# Fitting an antibody to a charged helical surface

How can an antibody grip a surface crowded with both positive and negative charges? At this helical site, lysines and acidic residues surround a few hydrophobic side chains. Pairing a charge can pay, but burying one costs it its water, and an unlucky partner brings repulsion.

The target was an FtsJ domain-containing ribosomal RNA methyltransferase protein from a Clostridiales bacterium, possibly a single domain of it. All structures and outcomes here were computed, and no affinity was measured.

Target sequence: MTDIVALVKPQFEAGKGNVGKNGIVKDKKMHISILNKVYNYFIDNSLYINDITYSPITGGDGNIEYLIHVRKNKNINFEKNFNDKIKKTTYEAFDSLN

Starting antibody Fv: VH: QVQLQESGPGLVKPSETLSLTCTVSGGSIDDDDYDWGWIRQPPGKGLEWIGSIYFTGNTYYNPSLKSRVTISVDTSKNQFSLKMNSMTAADTAVYYCARLNDFIKRGGRYELSNYFDYWGQGTLVTVSS VL: QSALTQPPSVSGAPGQRVAISCTGSSAINLGNNFVHWYQQLPRTAPKLLIYGGNKRPSGVPDRFSGSQSGTSASLVITGLQPEDEADYFCQSLDSNTNARVFGTGTKVTVL

Structure prediction before any mutation:
């Protein structure tokens, strides 16, 4: 059984023009878009996000970062609600970590 | 204020495809806070949720309709659309578009809520030969 | 397919209090899901009246109030007025199917 835990760093996924000063991505919409792209990236490689959470502390210069658990088989509950889970995780991260 | 307006044909022949568009003004359809939904109401009857879409293209559908419904979004036109295949007389209804709030915030947590705060005026679609 | 049951109609004289119930079936536990209420005046679109069980959007008079507990929710209209004659729908989430479900609807008649 394959289990991968990955750290998603939006500042490295956002592209050069979308990163603010000090390498911080503060746009909630951009975080949601990045996580959606990451979700699809794993599907394209026959891997599936089983769960998502935000890191309890920010990265270097204050970037909000995410932890994902990835497996070879689908999690039906996550797949059914993945849009809501990405949104909820992002909203709570921004409210908690500012 | 956000306003929603449905547009499309009022008459559809049996077995054909309904195509409706909702134009959003006074706000942006790519706002990450909101989903966008379709609801219908047969004459003299109750409300039935059809489905919803987020700006990323992610959709949720009513399981009873999922096999023949497609919802899409065009952020460049600030519009989202409904297509419903294989129309029958039972599909005669007023069709509404509406803005959807997924969450209510309580104490730093987001709780699933799913309520419709702004509605279009509706468009009657009649399925008749 | 509606798992939310409402009385078909209620009536009252002007100034009176009416209450509309919304009861979840075995498939919907209203103790775990918010209930929302919509007012539909004749030949108009529905309008959000109560959300999150008991919250009023701006512009909704305080004679409209909502509550929910256990498997049921209630919309109360005090000081009933002729313009309150409308259809009222509750709505919640079926967490098993993730479907947004509307109640069967209640016609309020002002006598």
């Amino acid at each position: 059984m394959t289990d991968i835990v990955a750290l998603v760093k939006p500042q490295f996924e956002a592209g050069k023009g979308n990163v603010g000063k000090n390498g911080i991505v503060k746009d909630k919409k951009m975080h949601i878009s990045i996580l959606n792209k990451v979700y699809n990236y794993f599907i394209d490689n026959s891997l599936y996000i089983n769960d998502i959470t935000y890191s309890p502390i920010t990265g270097g210069d204050g970037n909000i970062e995410y932890l994902i658990h990835v497996r070879k088989n689908k999690n039906i509950n996550f797949e059914k609600n993945f849009n809501d889970k990405i949104k909820k995780t992002t909203y709570e991260a921004f409210d908690s970590l500012n | 204020q956000v306003q929603l307006q449905e547009s499309g044909p009022g008459l559809v022949k049996p077995s054909e495809t309904l195509s409706l568009t909702c134009t959003v003004s006074g706000g942006s359809i790519d706002d990450d806070d909101y989903d966008w939904g379709w609801i219908r109401q047969p004459p003299g009857k109750g409300l039935e949720w059809i489905g919803s879409i987020y700006f990323t293209g992610n959709t949720y559908y009513n399981p009873s309709l999922k096999s023949r419904v497609t919802i899409s979004v065009d952020t460049s036109k600030n519009q989202f659309s409904l297509k419903m295949n294989s129309m029958t007389a039972a599909d005669t209804a007023v069709y509404y578009c509406a803005r959807l709030n997924d969450f209510i915030k309580r104490g730093g947590r987001y709780e699933l809520s799913n309520y419709f705060d702004y509605w279009g005026q509706g468009t009657l679609v009649t399925v008749s030969s | 397919q509606s798992a939310l049951t409402q009385p078909p109609s209620v009536s009252g004289a002007p100034g009176q209090r009416v209450a509309i119930s919304c009861t979840g079936s075995s498939a919907i536990n209203l103790g775990n899901n918010f209930v929302h209420w919509y007012q539909q005046l004749p030949r108009t679109a529905p309008k959000l009246l109560i959300y999150g069980g008991n919250k009023r959007p701006s512009g909704v008079p305080d004679r409209f109030s909502g509550s929910q507990s256990g498997t049921s929710a209630s919309l109360v209209i005090t000081g009933l007025q002729p313009e309150d004659e409308a259809d009222y729908f509750c709505q919640s989430l079926d967490s098993n199917t993730n479907a947004r479900v509307f109640g069967t609807g209640t016609k309020v008649t002002v006598l």

Numbering runs sequentially along each chain. Antibody residues are marked heavy or light, and every replacement is in the antibody.

## Step 1. Heavy 56 and 110

The first replacements were heavy p.Thr56Tyr and p.Tyr110Phe. Heavy Thr56, in CDR-H2, rested against target Asn36. Heavy Tyr110, in CDR-H3, lay along target Tyr91, Glu92 and Asp95, hydrogen-bonding to Asp95 and, through its backbone, to Lys88 and Glu92.

Under these replacements, the predicted interface became far weaker, and the starting design stayed. No reliable pose emerged, so added bulk at heavy 56 could not be separated from the lost hydroxyl at heavy 110.

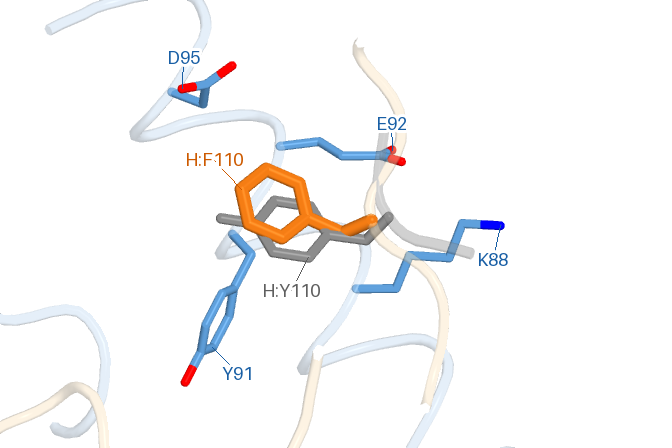
Heavy p.Tyr110Phe beside target Lys88, Tyr91, Glu92 and Asp95, with the old side chain gray, the new one orange and target residues blue. Dashes in these pictures mark polar contacts in a single prediction; the description keeps to bonds found in a majority of the models.

## Step 2. Heavy 105, 109, 110 and 112

Heavy p.Lys105Glu, p.Arg109Asp, p.Tyr110Lys and p.Leu112Ile all fell within CDR-H3. Heavy Lys105 and Arg109 formed salt bridges with target Asp95 and Glu92 respectively, heavy Tyr110 lay against target Tyr91, and heavy Leu112 grazed target Asp84.

For this combination, the predicted binding verdict was strongly unfavorable, and it was dropped. The variant could not be placed reliably. Plausibly, the charge reversals turned attraction to the target's acids into repulsion.

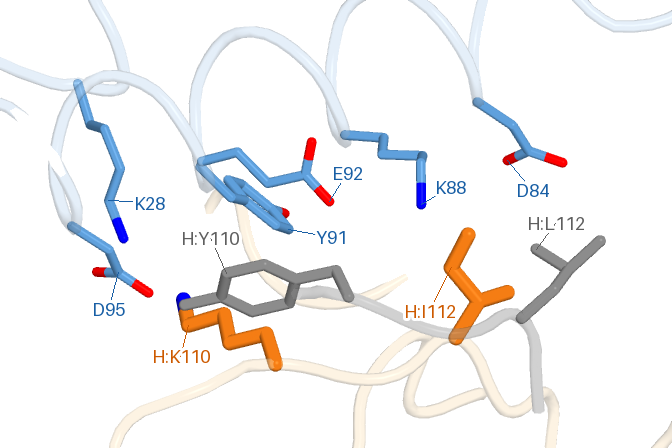
Heavy p.Tyr110Lys and p.Leu112Ile, laid onto the earlier pose, with target Asp84, Lys88, Tyr91, Glu92 and Asp95.

## Step 3. Heavy 110 and 112

Heavy p.Tyr110Trp enlarged the ring beside target Tyr91, while heavy p.Leu112His replaced the leucine skimming target Asp84.

Benchmarked against the best design so far, the variant ranked lower for predicted binding and was set aside. Heavy His112 settled against target Asp84. Heavy Trp110 still met target Tyr91 and Glu92 and hydrogen-bonded to Asp95, but its backbone bonds vanished. The larger ring may have shifted the loop.

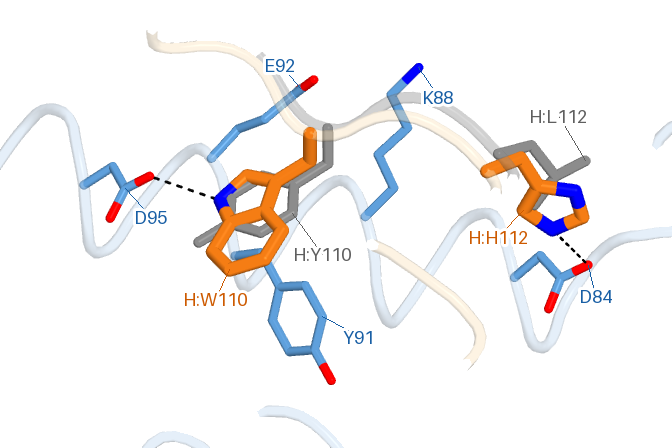
Heavy p.Tyr110Trp and p.Leu112His with target Asp84, Lys88, Tyr91, Glu92 and Asp95.

## Step 4. Heavy 110 and 112 again

The same residues, facing target Tyr91 and Asp84 respectively, underwent heavy p.Tyr110His and p.Leu112Pro.

Modelled in complex, this variant seemed about equal as a binder, so the starting design remained. Heavy His110 lost target Asp95 but kept the backbone bonds and the packing with Tyr91 and Glu92. Heavy Pro112 made no lasting contact. This suggested that the bond to target Asp95 was dispensable.

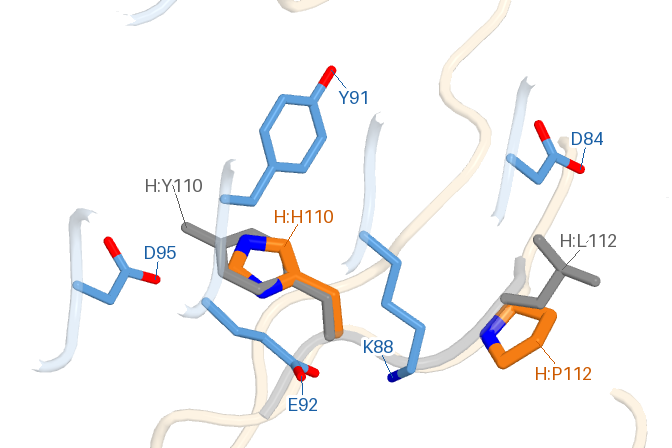
Heavy p.Tyr110His and p.Leu112Pro with target Asp84, Lys88, Tyr91, Glu92 and Asp95.

## Step 5. Heavy 33 and 103

Heavy p.Asp33Asn neutralized a CDR-H1 residue paired with target Lys28. Heavy p.Phe103Trp enlarged a ring nestled among target Asp84, Lys87, Lys88 and Tyr91.

Introducing the pair sharply lowered predicted binding, and neither was kept. With the pose uncertain, a lost salt bridge and crowding were both possible explanations.

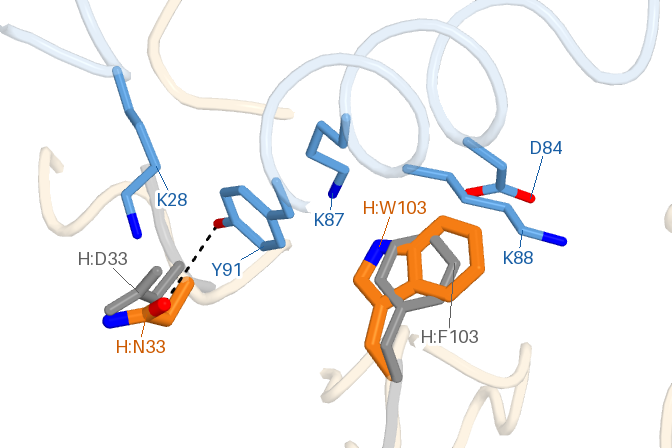
Heavy p.Phe103Trp and p.Asp33Asn with target Lys28, Asp84, Lys87, Lys88 and Tyr91.

## Step 6. Heavy 60, 102 and 109, light 98

This step combined heavy p.Tyr60Val, p.Asp102Trp and p.Arg109Asn with light p.Asn98Arg. Heavy Tyr60 touched target Asn83 and hydrogen-bonded to Asp84. Heavy Asp102 bridged to target Lys87 but sat near the like-charged Asp84; heavy Arg109 similarly bridged to target Glu92 but sat near Lys88. Light Asn98 hydrogen-bonded to target Asn81.

The model suggested higher affinity than before, and this became the best design so far.

Heavy Trp102 lay against target Lys87, Lys88 and Tyr91, and light Arg98 formed a salt bridge with target Asp84. Heavy Val60 lost steady contact, and heavy Asn109 only brushed target Glu92. Elsewhere, heavy Asp32 and Asp33 gained hydrogen bonds to target Tyr91, while Asp33 released target Lys28, and heavy Asp32 and Tyr54 left target Ile32.

An indole can cover both an aromatic neighbor and the hydrocarbon stems of lysines. That packing and the relief of like-charge repulsion probably helped, although no replacement was tested alone.

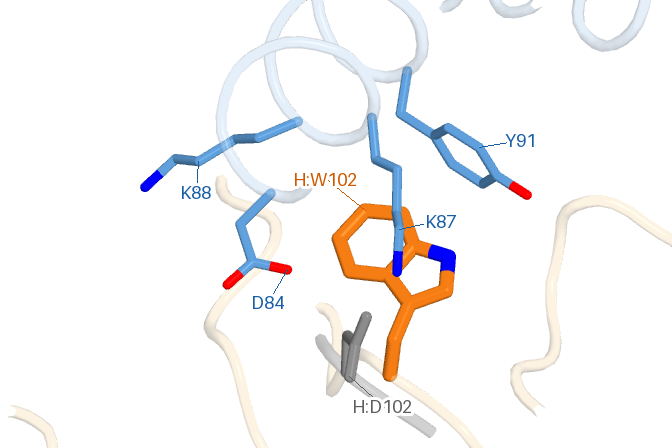
Heavy p.Asp102Trp with target Asp84, Lys87, Lys88 and Tyr91.

## Step 7. Heavy 55, 103 and 110, light 95

Next came heavy p.Phe55His, p.Phe103Leu and p.Tyr110Lys with light p.Ser95Gly. Heavy Phe55 covered target Lys29 and Ile32, heavy Phe103 and Tyr110 both met target Tyr91, and light Ser95 grazed target Lys80.

Under these changes, the modelled interface weakened greatly, leaving the step 6 design in place. No dependable pose was found; stripping aromatic packing from target Tyr91 was one plausible cause.

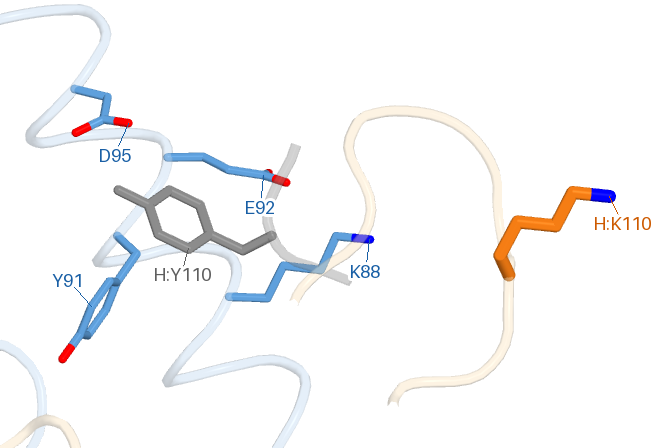
Heavy p.Tyr110Lys, laid onto the earlier pose, with target Lys88, Tyr91, Glu92 and Asp95.

## Step 8. Heavy 35, 103, 108 and 109

The replacements were heavy p.Asp35Glu, p.Phe103Leu, p.Gly108Asp and p.Asn109Tyr. Heavy Asp35 paired with target Lys87, heavy Phe103 touched target Tyr91, and heavy Gly108 and Asn109 skimmed target Glu92.

The computed verdict on binding was heavily unfavorable, and the set was discarded. The variant's placement was unresolved. Glutamate may have overreached the salt bridge, or the new aspartate repelled target Glu92.

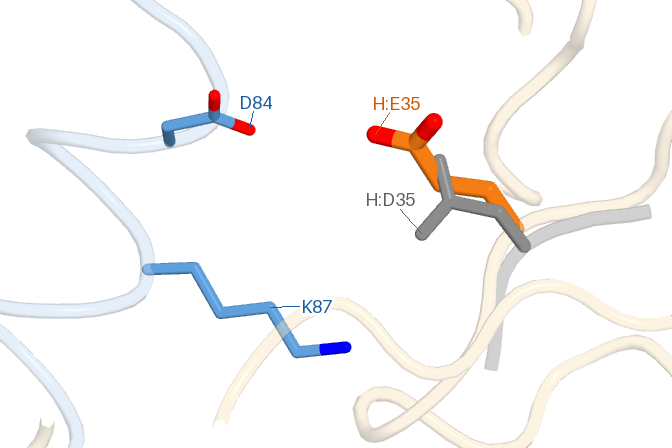
Heavy p.Asp35Glu with target Asp84 and Lys87.

## Step 9. Heavy 54 and 102

Heavy p.Tyr54Phe removed the hydroxyl from a ring resting on target Lys87. Heavy p.Trp102Asp restored the original acid where tryptophan covered target Lys87, Lys88 and Tyr91.

Against the best design so far, the variant ranked far lower for predicted binding and was rejected. It had no trustworthy pose. Lost tryptophan packing may have mattered, but the starting design had tolerated aspartate here, so the other replacement or the altered surroundings probably contributed.

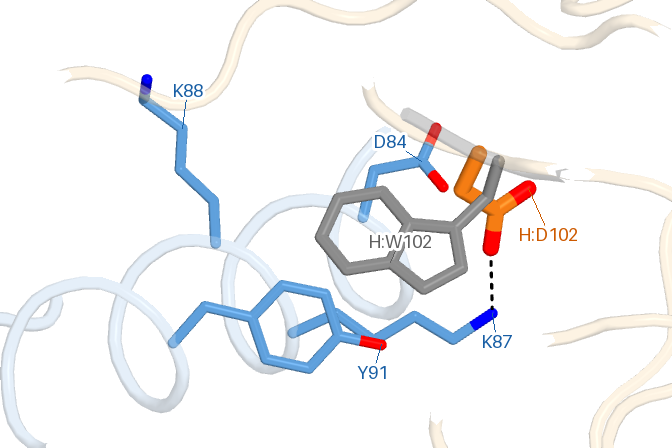
Heavy p.Trp102Asp with target Asp84, Lys87, Lys88 and Tyr91.

## Step 10. Heavy 30 and 110, light 95 and 98

Heavy p.Asp30Ile and p.Tyr110Val accompanied light p.Ser95Asp and p.Arg98Leu. Heavy Asp30 and light Arg98 formed salt bridges with target Lys29 and Asp84 respectively. Heavy Tyr110 met target Tyr91 and Asp95, and light Ser95 lay at the edge of target Lys80.

In the modelled complex, this variant seemed a weaker binder and was not retained. Heavy Ile30 scarcely reached target Lys29. Heavy Val110 contacted target Lys88, Tyr91 and Glu92 but not Asp95, both new light residues engaged target Lys80, and heavy Thr56 regained target Asn36. These contacts apparently did not repay the lost salt bridges and ring.

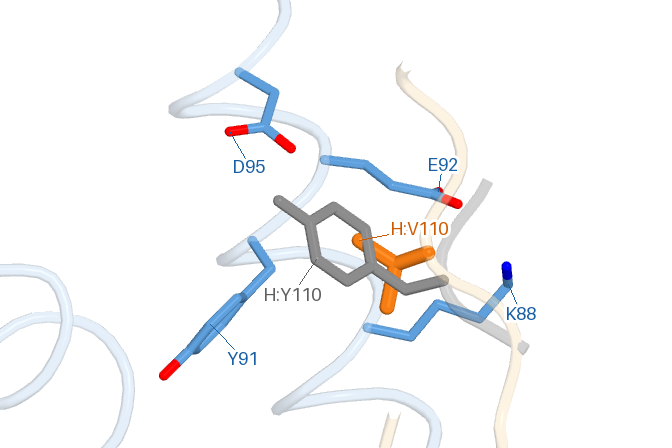
Heavy p.Tyr110Val with target Lys88, Tyr91, Glu92 and Asp95.

## Step 11. Heavy 58 and 112

Heavy p.Asn58Phe replaced an amide that hydrogen-bonded to target Asn36 and Asn83 and leaned on Phe82. Heavy p.Leu112Lys put a charge where leucine now rested on target Asp84.

Introducing both cut predicted binding steeply, so they were abandoned. No convincing pose remained. Phenylalanine cannot reproduce an amide's hydrogen bonds, which may explain part of the loss.

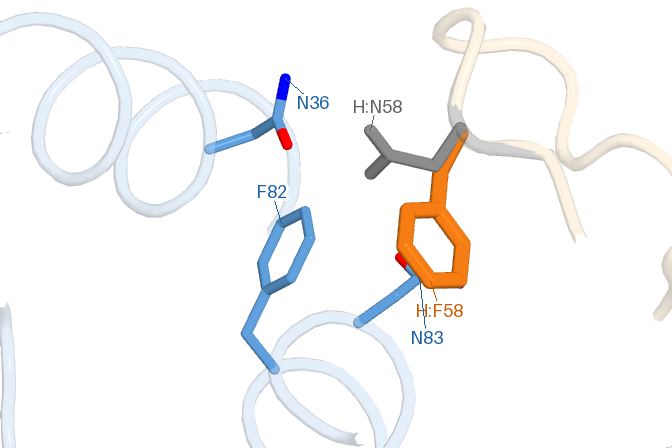
Heavy p.Asn58Phe, laid onto the earlier pose, with target Asn36, Phe82 and Asn83.

## Step 12. Heavy 55 and 102

Heavy p.Phe55Ser and p.Trp102Ile exchanged rings for smaller side chains. The phenylalanine covered target Lys29 and Ile32, and the tryptophan covered target Lys87, Lys88 and Tyr91.

The model put affinity far lower than before, and the step 6 design stood. The variant lacked a settled pose, perhaps because both packing surfaces had shrunk at once.

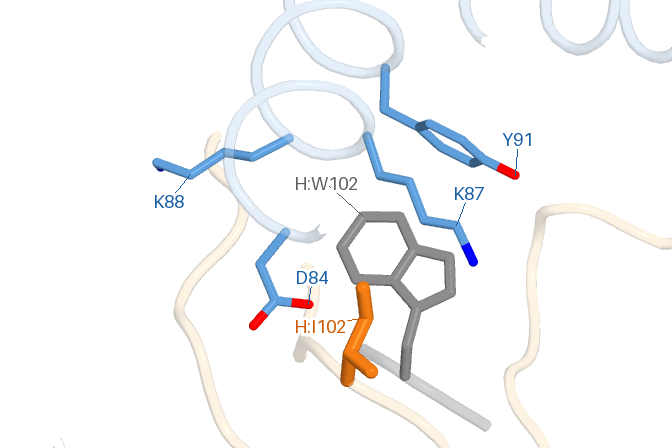
Heavy p.Trp102Ile with target Asp84, Lys87, Lys88 and Tyr91.

## Step 13. Heavy 32 and 110

Heavy p.Asp32Ile was paired with heavy p.Tyr110Phe. The aspartate touched target Tyr91 and hydrogen-bonded to it through side chain and backbone. The tyrosine lay against target Tyr91 and hydrogen-bonded to Asp95.

Under this pair, the predicted interface became stronger, giving a new best design so far.

Heavy Ile32 kept the backbone bond and fitted among target Lys28, Lys29, Ile32 and Tyr91. Heavy Phe110 gave up the bond to target Asp95, lay along Tyr91, Glu92 and Asp95, and recovered backbone bonds to Lys88 and Glu92. Isoleucine likely suited the hydrophobic patch better than an acid, though the credit could not be divided. In hindsight, heavy Tyr56 became the likelier problem in step 1.

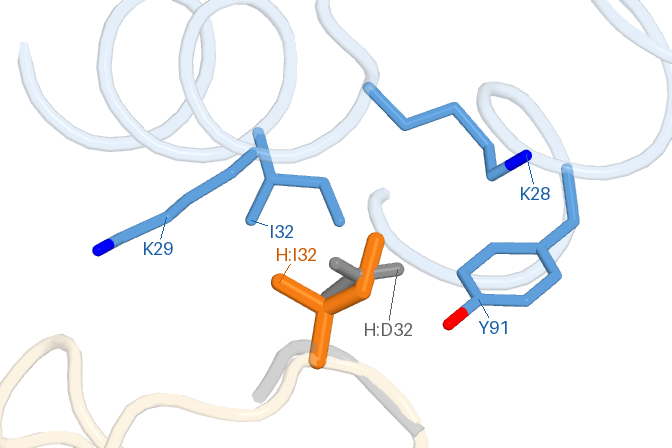
Heavy p.Asp32Ile with target Lys28, Lys29, Ile32 and Tyr91.

## Step 14. Heavy 32, 56, 102 and 103

Heavy p.Ile32Asp and p.Trp102Asp were joined by heavy p.Thr56Tyr and p.Phe103Tyr. Heavy Ile32, Trp102 and Phe103 all contacted target Tyr91, while heavy Thr56 met target Asn36.

Here the predicted binding verdict was decidedly unfavorable, and the step 13 design was kept. The complex was too uncertain to interpret, but thinner packing around target Tyr91 and bulk at heavy 56 were both suspects.

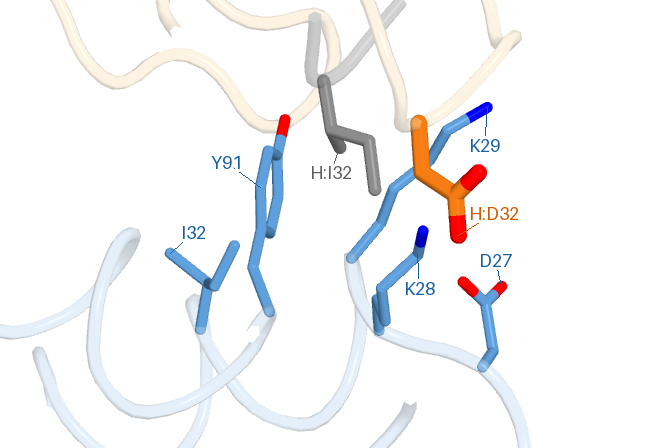
Heavy p.Ile32Asp with target Asp27, Lys28, Lys29, Ile32 and Tyr91.

## Step 15. Heavy 33 and 111

Heavy p.Asp33Tyr replaced a residue hydrogen-bonded to target Tyr91, and heavy p.Glu111Ser replaced one just reaching target Lys88.

Compared with the best design so far, the variant ranked much lower for predicted binding and went no further. No firm pose was obtained. As in step 5, heavy 33 had lost its carboxylate, hinting that it mattered, although neither step isolated it.

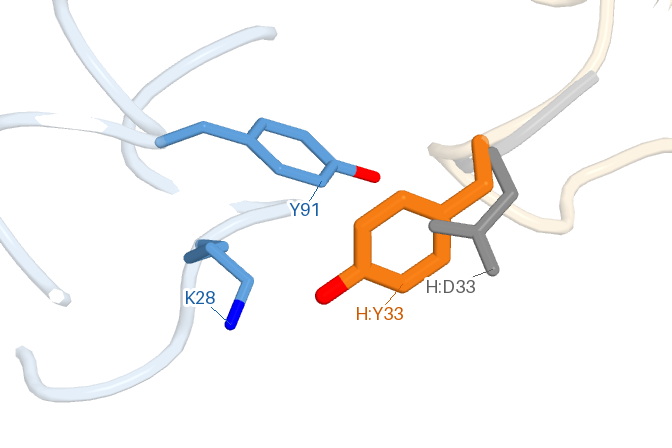
Heavy p.Asp33Tyr, laid onto the earlier pose, with target Lys28 and Tyr91.

## Step 16. Heavy 35 and 109

Heavy p.Asp35Tyr altered the salt-bridge partner of target Lys87. Heavy p.Asn109Arg restored arginine where asparagine brushed target Lys88 and Glu92.

Modelled with the target, the variant seemed a far weaker binder and was dropped. Its pose was unreliable. Together with step 8, this suggested that heavy 35 needed both aspartate's charge and its short reach, though heavy 109 changed both times too.

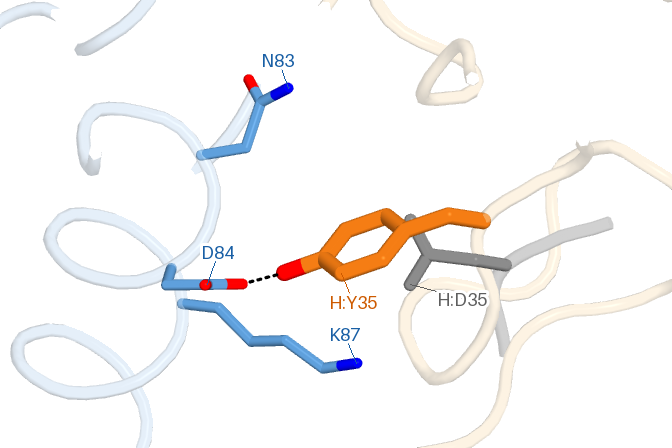
Heavy p.Asp35Tyr with target Asn83, Asp84 and Lys87.

## Step 17. Heavy 58 and 110

Heavy p.Asn58Val replaced the amide bonded to target Asn36 and Asn83. Heavy p.Phe110Trp enlarged the ring along target Tyr91, Glu92 and Asp95.

Introducing these greatly lowered predicted binding, and they were not adopted. Heavy Val58 still touched target Phe82 and Asn83 but made no hydrogen bonds. Heavy Trp110 bonded to target Asp95 yet lost the backbone bond to Glu92, echoing step 3. Heavy Asp33 also lost its backbone bond to target Tyr91, and heavy Phe55 left target Ile32. Packing alone apparently could not replace the polar anchors.

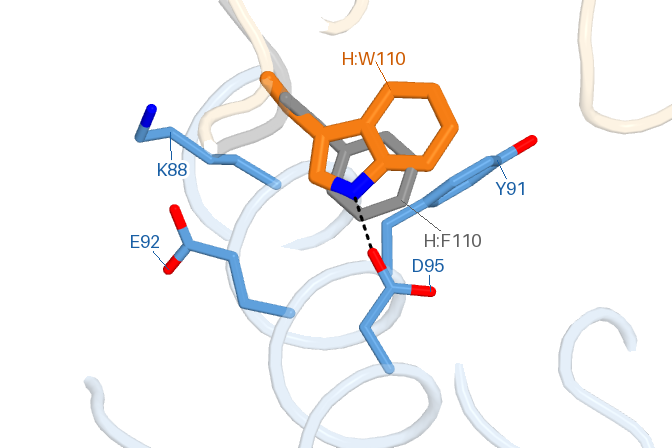
Heavy p.Phe110Trp with target Lys88, Tyr91, Glu92 and Asp95.

## What this target wants from a binder

The best design overall came from step 13. It had a confidently modelled interface and ranked far above the start for predicted binding. It carried heavy p.Asp32Ile, p.Tyr60Val, p.Asp102Trp, p.Arg109Asn and p.Tyr110Phe, plus light p.Asn98Arg.

Final sequence: VH: QVQLQESGPGLVKPSETLSLTCTVSGGSIDDIDYDWGWIRQPPGKGLEWIGSIYFTGNTVYNPSLKSRVTISVDTSKNQFSLKMNSMTAADTAVYYCARLNWFIKRGGNFELSNYFDYWGQGTLVTVSS VL: QSALTQPPSVSGAPGQRVAISCTGSSAINLGNNFVHWYQQLPRTAPKLLIYGGNKRPSGVPDRFSGSQSGTSASLVITGLQPEDEADYFCQSLDSNTRARVFGTGTKVTVL

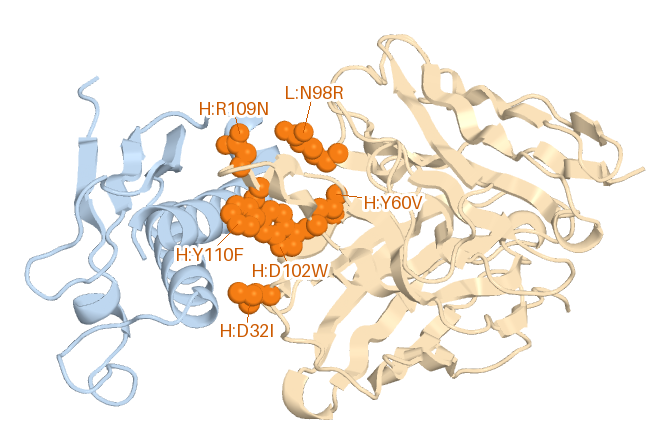
The final complex, with the target pale blue, the antibody pale orange and side chains that differ from the start as orange spheres.

The predictions favored hydrophobic cover around target Tyr91 and the neighboring lysine stems: isoleucine at heavy 32, tryptophan at heavy 102, and phenylalanine at heavy 103 and 110. Heavy Phe55 extended that cover over target Lys29 and Ile32.

Around this core, they favored keeping well-matched polar partners. Heavy Asp30, Asp35 and Lys105 paired with target Lys29, Lys87 and Asp95 respectively. Heavy Asp33 hydrogen-bonded to target Tyr91, and heavy Asn58 to target Asn36 and Asn83. Light Arg98 ended up bonded to target Asn81, so its earlier salt bridge was not a fixed feature.

Because replacements always came in groups, these preferences remain inferences. The predictions argued against acids facing target Glu92 and Asp95, tyrosine at heavy 56, tryptophan or lysine at heavy 110, shrinking the aromatic core, and trading heavy Asp35 or Asn58 for bulkier or nonpolar side chains.